Client: The target is the divalent ion tolerance protein from Leptospira.

Target sequence: MEFEIEYVTVYTTFPSKAEAKETAKILVTEKLAACANLIDQMESIYVWNEQLEETTEVVCLLKTTMEKSEPLIQRIRDLHSYDIPCIVGWPILKGNPSYLDWIRKSL

Starting binder: NPYETPEQREAREANAKTPEGRRRAKIRKELLRAAERILKMRMRKAKAKGASEAEKERIRAQHRRTNKIIYKRFP

Modelled complex:
């Protein structure tokens, strides 16, 4: 049994709250996402140049439709300050129907 | 507002003195500033990568489209 995926959360991260807010406002204004949730003080841990790095970033969760997810991802790439930004989509399998309807109506 | 019709201007000017009109204008200004900062960043990156004049013009065209949307939604 396969689910039909109508809605997507796009996850991306930014180096600062200022950049996250500016970018999210543009994306919502352009109707590529219905809303953006920003979570400050996210710690990233990774290896870079054989060193263990710890940094602080801002999480941005953008709610949109499957149809708009690819244009949204491309627009984030265009607006993002990083050359290789973290941008991934997560399907929304189920949710509150009135909230999901609101997402579609906002776009 | 460089994109409005005369009819839209008349409506905007009638509402400009209301609390709602002032809130819209504040949001519009904040969005235009954000768009301008993003344009500057994108142009710096494009120049650093040796982007063609066509690529630079594509960035400018997207910026103009964003500004149009901002004025349409927050007149």
């Amino acid at each position: 049994m396969e689910f039909e995926i109508e809605y997507v959360t796009v996850y991306t991260t930014f180096p600062s709250k200022a950049e996250a807010k500016e970018t999210a406002k543009i994306l919502v204004t352009e109707k590529l996402a219905a809303c953006a949730n920003l979570i400050d003080q996210m710690e990233s841990i990774y290896v870079w140049n054989e060193q263990l790095e710890e940094t602080t970033e801002v999480v941005c969760l953008l709610k949109t439709t499957m149809e708009k997810s690819e244009p949204l991802i491309q627009r984030i790439r265009d607006l993002h300050s990083y050359d290789i930004p973290c941008i991934v989509g997560w399907p929304i399998l189920k949710g509150n129907p009135s909230y999901l309807d609101w997402i579609r109506k906002s776009l | 507002n460089p994109y409005e019709t005369p009819e839209q201007r008349e409506a905007r000017e009638a509402n400009a003195k209301t609390p709602e009109g002032r809130r819209r204008a504040k949001i519009r200004k904040e969005l235009l500033r954000a768009a301008e900062r993003i344009l500057k960043m994108r142009m710096r990156k494009a120049k650093a990568k040796g982007a063609s004049e066509a690529e630079k013009e594509r960035i400018r065209a997207q910026h103009r489209r964003t500004n149009k949307i901002i004025y349409k939604r927050f007149p």

Consultant: All the structures and binding effects we discuss are computed predictions, not measurements.

Client: Binder R37 lies against target E22 and forms a salt bridge with it. I'm worried R37Q might wreck binding. Should I be?

Consultant: Yes, binding is predicted to worsen sharply, and no reliable bound structure emerges. Glutamine is neutral, so this design probably depends on having a positive charge beside E22.

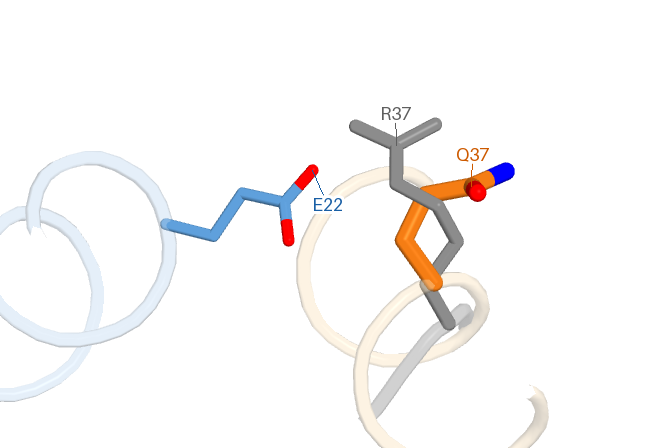
Binder R37Q near target E22, with the old side chain gray, the new one orange and target residues blue. Each close-up shows one of several predicted models, with close polar atoms joined by dashes; the text counts only contacts that most of the models share.

Client: Binder L31 rests against target K25. Up, down or flat: how does L31G affect binding?

Consultant: Far down in the prediction, with no dependable placement on the target. Glycine removes the nonpolar surface meeting the lysine's hydrocarbon stem and may also loosen the binder's second helix.

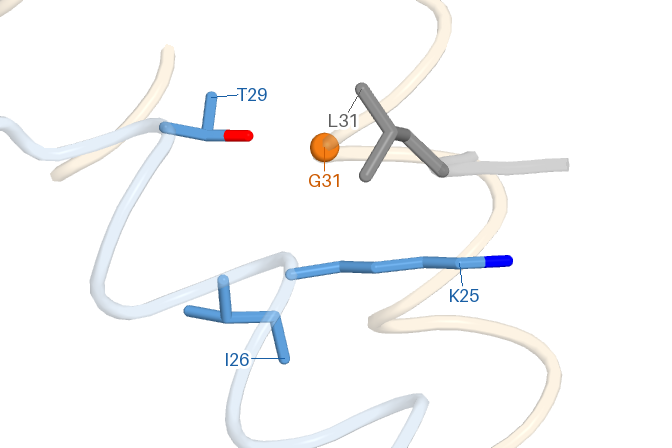
Binder L31G with target K25, I26 and T29.

Client: Binder I38 touches target L79. Estimate whether I38Q improves, impairs or maintains binding.

Consultant: It likely impairs it badly, and the modelled arrangement becomes uncertain. A polar amide is presumably a poor partner for leucine. We still have the starting design.

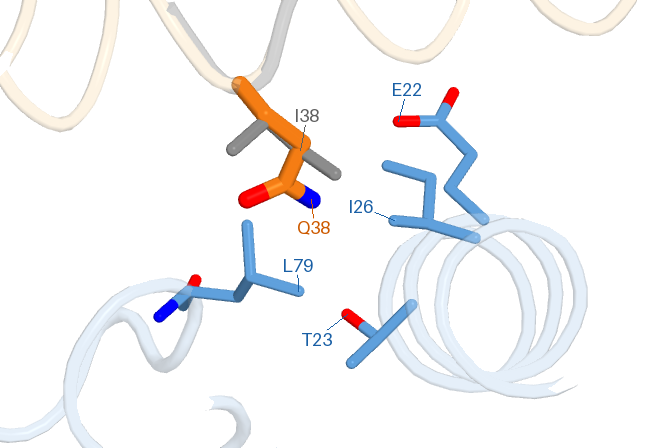
Binder I38Q with target E22, T23, I26 and L79.

Client: F74, in the binder's tail, just grazes target T29. Should I worry about F74I?

Consultant: Yes, predicted binding is weaker, and the binder has no convincing position. So faint a contact hardly explains that. The ring may support the binder's own structure.

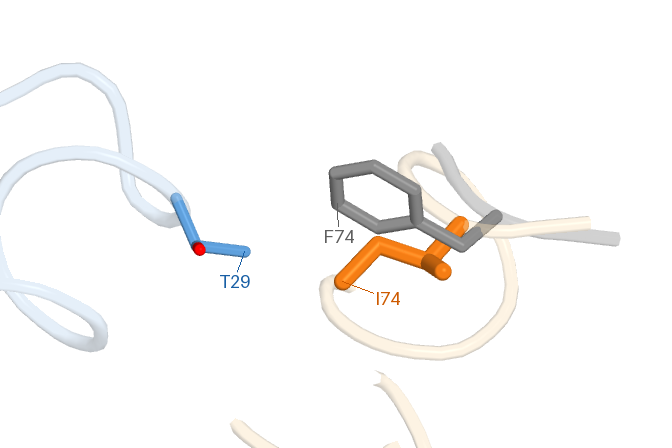
Binder F74I beside target T29.

Client: Binder K45 hydrogen-bonds to the backbone of target H80, S81 and Y82, and pairs with D83. Is K45N up, down or flat?

Consultant: Steeply down, by prediction, leaving no trustworthy complex. Lysine can extend a positive charge toward backbone oxygens and the aspartate in that target loop. Asparagine probably lacks both the reach and the charge.

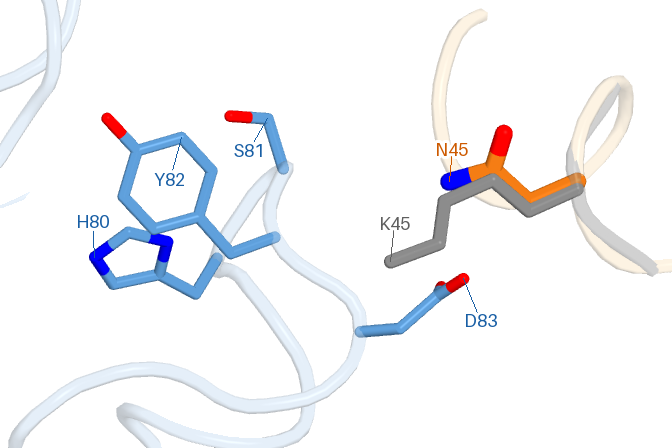
Binder K45N, laid onto the earlier design's pose, with target H80, S81, Y82 and D83.

Client: What is your estimate for L31T/I38E? Those binder residues contact target K25 and L79, respectively.

Consultant: It likely impairs binding severely, with the docking unresolved. Threonine offers less nonpolar surface, and glutamate would bring a negative charge near target L79 and the acidic E22. Either could be responsible.

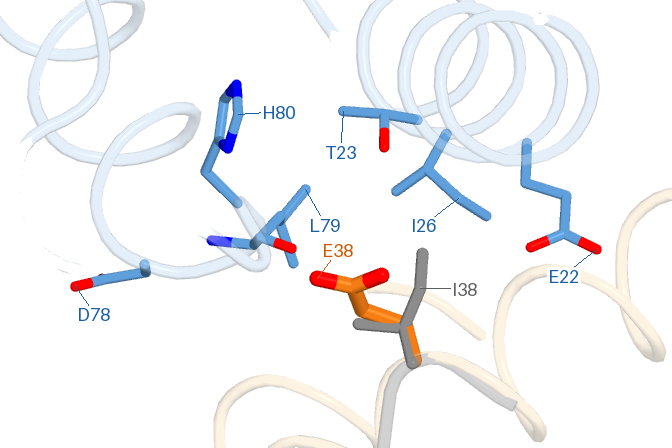
Binder I38E, laid onto the earlier design's pose, with target residues including E22, I26, D78 and L79.

Client: Binder M41 leans on target S81. I'm worried M41R might wreck binding. Should I be?

Consultant: No, it should enhance it. In the model, R41 keeps the S81 contact, lies along target E19, forms salt bridges with E19 and E22, and hydrogen-bonds to the L79 backbone. Binder R42 takes over from I38 in touching L79, and binder R58 pairs with target D78. A long, positive side chain seems to suit this acidic patch. M41R becomes the best design so far.

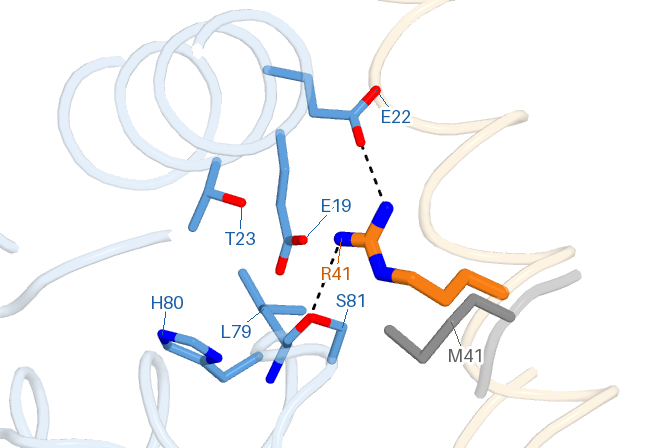
Binder M41R with target residues including E19, E22, L79 and S81.

Client: Now L31Y/R41F, replacing the leucine against target K25 and the arginine bridging target E19 and E22. Up, down or flat?

Consultant: Far down from the best design so far, as computed, and no clear binding mode remains. Phenylalanine cannot make those salt bridges, and tyrosine may crowd K25, but their effects can't be separated.

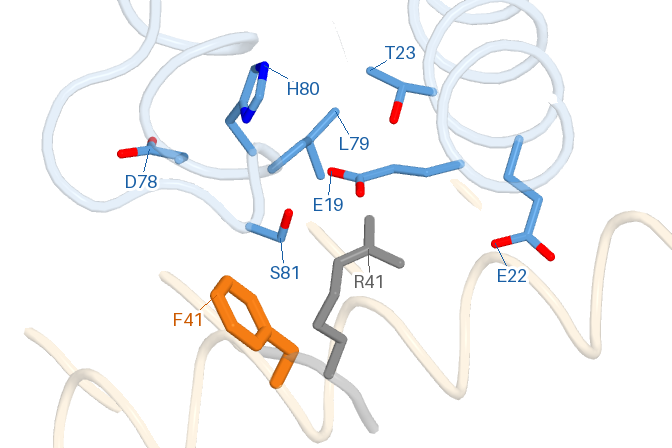
Binder R41F with target residues including E19, E22 and S81.

Client: T5, in a loop near the binder's start, has no persistent target contact. Does T5S improve, impair or maintain binding?

Consultant: It likely maintains it. Serine also stays clear of the target, so losing a methyl group probably matters little. We keep T5.

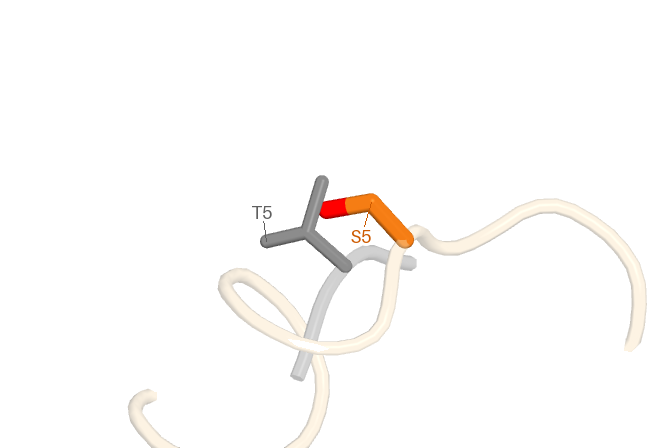
Binder T5S, with no target residue close enough to draw.

Client: Q62, in the binder's third helix, hydrogen-bonds to target R75. Is Q62K cause for worry?

Consultant: Yes, binding is predicted to worsen greatly. The hydrogen bond gives way to neighboring positive charges, which probably repel. Binder R42 also loses target L79, K45 its bond to the H80 backbone, and R58 its salt bridge with D78. We keep Q62.

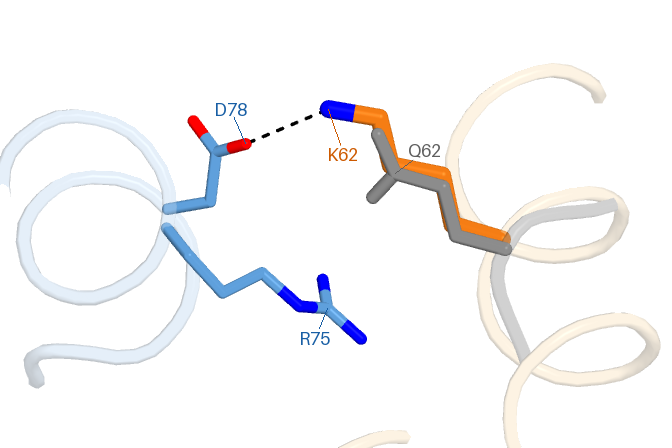
Binder Q62K with target R75 and D78.

Client: Binder E30 now only brushes target K25, while R37 pairs with target E22. Up, down or flat for E30D/R37Q?

Consultant: Up, according to the prediction. D30 makes a salt bridge with K25, Q37 rests against E22, and binder K45 gains contact with target S81. R37Q hurt the starting design, but R41 now supplies a charge to E22, which may make R37 dispensable. Neither mutation can take sole credit, and both enter the best design so far.

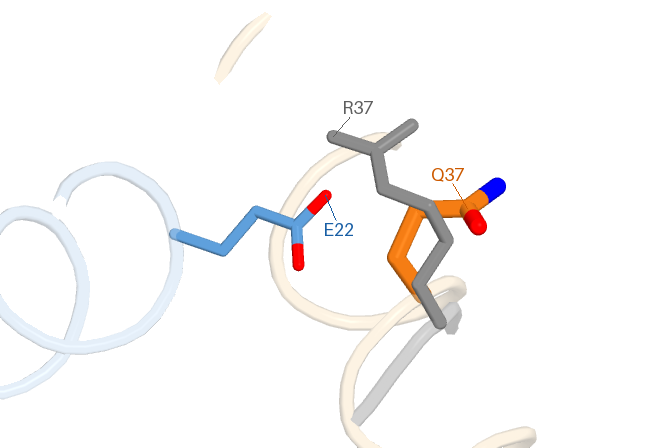
Binder R37Q, from the E30D/R37Q variant, beside target E22.

Client: Binder R24, in the second helix, makes no lasting contact with the target. Estimate the effect of R24N.

Consultant: It likely improves binding. N24 has no lasting target contact either, so the contacts don't explain the gain. R24N joins the best design so far.

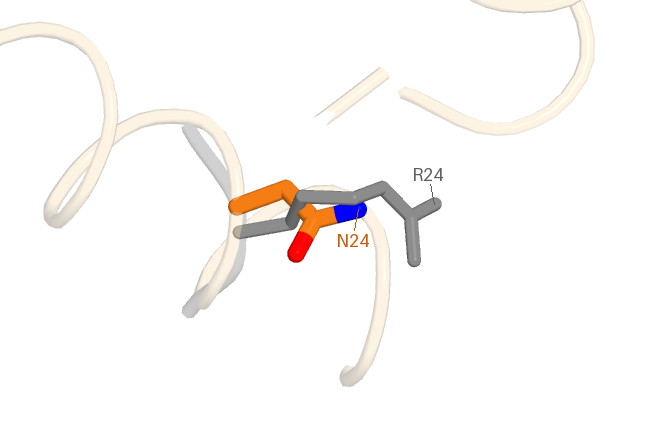
Binder R24N, with no target residue near enough to show.

Client: Binder F74 still only skims target T29. I'm worried F74Y might wreck binding. Should I be?

Consultant: No, predicted binding stays about the same, although Y74 has no consistent target contact. Given the isoleucine result, an aromatic ring may matter more here than touching T29. We keep F74.

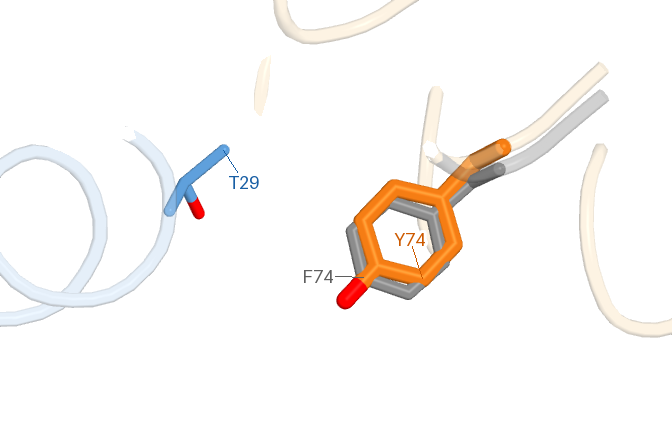
Binder F74Y near target T29.

Client: Binder D30 pairs with target K25, and R41 with target E19 and E22, while also touching S81. Up, down or flat for D30E/R41M?

Consultant: Sharply down in the prediction, without a credible bound arrangement. With Q37 present, neither position 37 nor 41 offers E22 a positive charge, just as in the first variant. That is a plausible cause, though D30E may contribute.

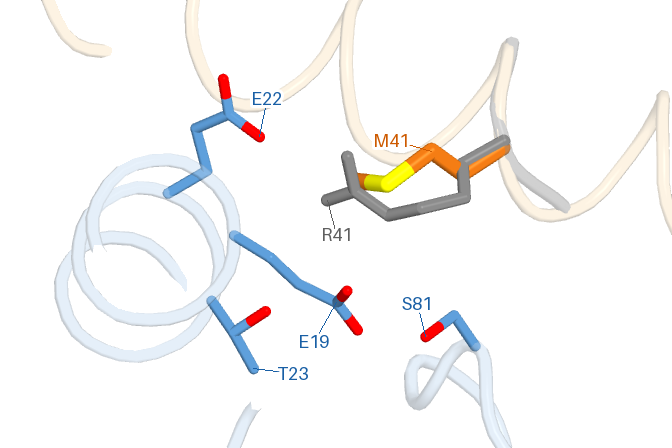
Binder R41M, laid onto the earlier design's pose, with target E19, E22, T23 and S81.

Client: Binder R42 touches target D78 and L79, hydrogen-bonds to the D78 backbone, and sits near the like-charged R75. Does R42K improve, impair or maintain binding?

Consultant: It likely impairs it greatly. K42 still meets L79 and bonds to the D78 and H80 backbone, but no longer lies against D78. Binder I38 picks up L79 and Q62 picks up D78, while the K45 bond to target H80, the Q62 bond to R75 and the I69 contact with T29 disappear. Arginine's broad, flat tip may keep this network aligned, so R42 stays.

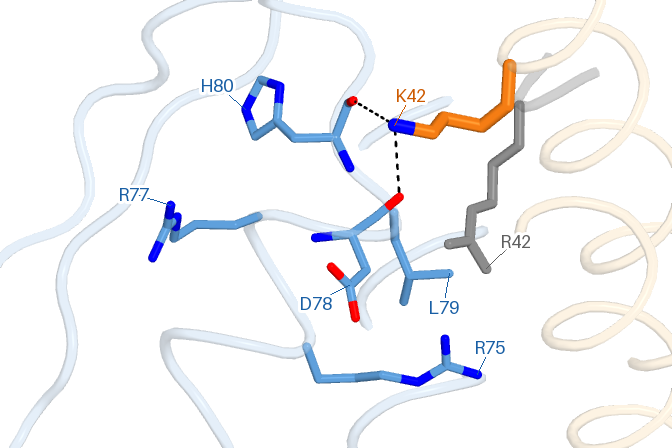
Binder R42K with target residues including R75, D78, L79 and H80.

Client: Binder R73 hydrogen-bonds to the backbone of target V28 and T29, and touches T29 and the like-charged K31. Should I worry about R73I?

Consultant: Yes, binding is predicted to be much worse. I73 retains only the T29 contact. Binder I69 loses T29, though I38 regains target L79. Isoleucine's side chain cannot hydrogen-bond, and losing those backbone bonds probably outweighs any relief from repulsion by K31.

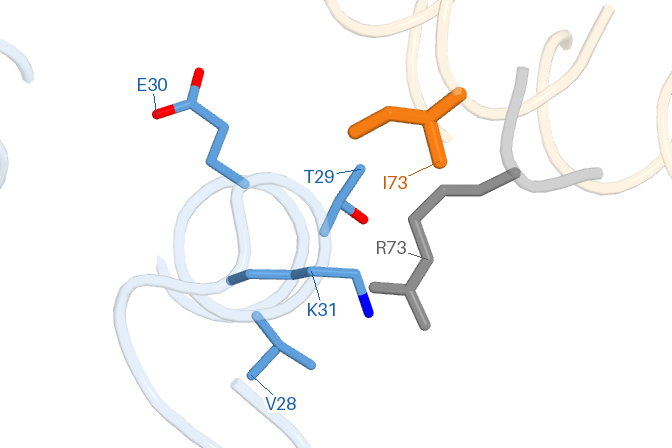
Binder R73I with target V28, T29, E30 and K31.

Client: Which design is best overall?

Consultant: The one carrying R24N/E30D/Q37/M41R relative to the start, where Q37 comes from R37Q. It is predicted to bind far better than the starting design, with a confidently modelled interface.

Final binder: NPYETPEQREAREANAKTPEGRRNAKIRKDLLRAAEQILKRRMRKAKAKGASEAEKERIRAQHRRTNKIIYKRFP

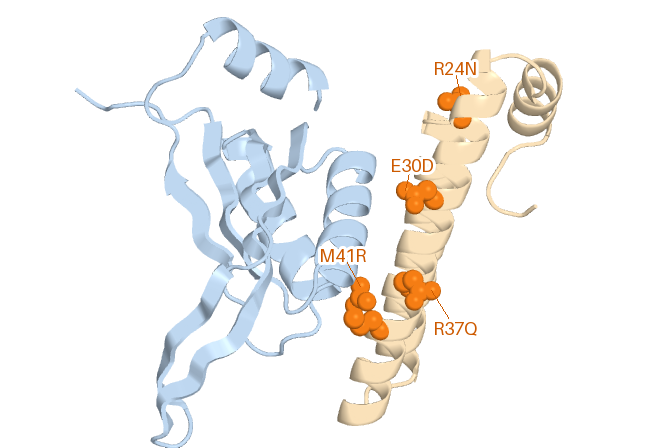
The final complex, with the target pale blue, the binder pale orange and side chains that differ from the start as orange spheres.

Client: What does this target want from a binder?

Consultant: The predictions favor long, positive side chains along the binder's second helix: R41 for target E19 and E22, R42 for D78 and its backbone, and K45 for the loop from H80 to D83. Even lysine substitutes poorly at 42. Glutamine at 37 appears acceptable alongside R41 and D30, whose negative charge meets target K25.

They also favor nonpolar side chains at binder 31 and 38, with leucine against target K25 and T29, and isoleucine against E22 and I26 in the final model. On the third helix, neutral Q62 bonds to target R75, and R73 bonds to the V28 and T29 backbone. Binder T66 and I69 also contact the target, though no variant tests them. Away from the main contacts, an aromatic ring at 74 and asparagine at 24 are preferred, for unclear reasons.

The predictions argue against leaving target E22 without a positive partner, putting lysine at 62 beside target R75, shrinking L31, making position 38 polar, or giving up the backbone hydrogen bonds of K45 and R73.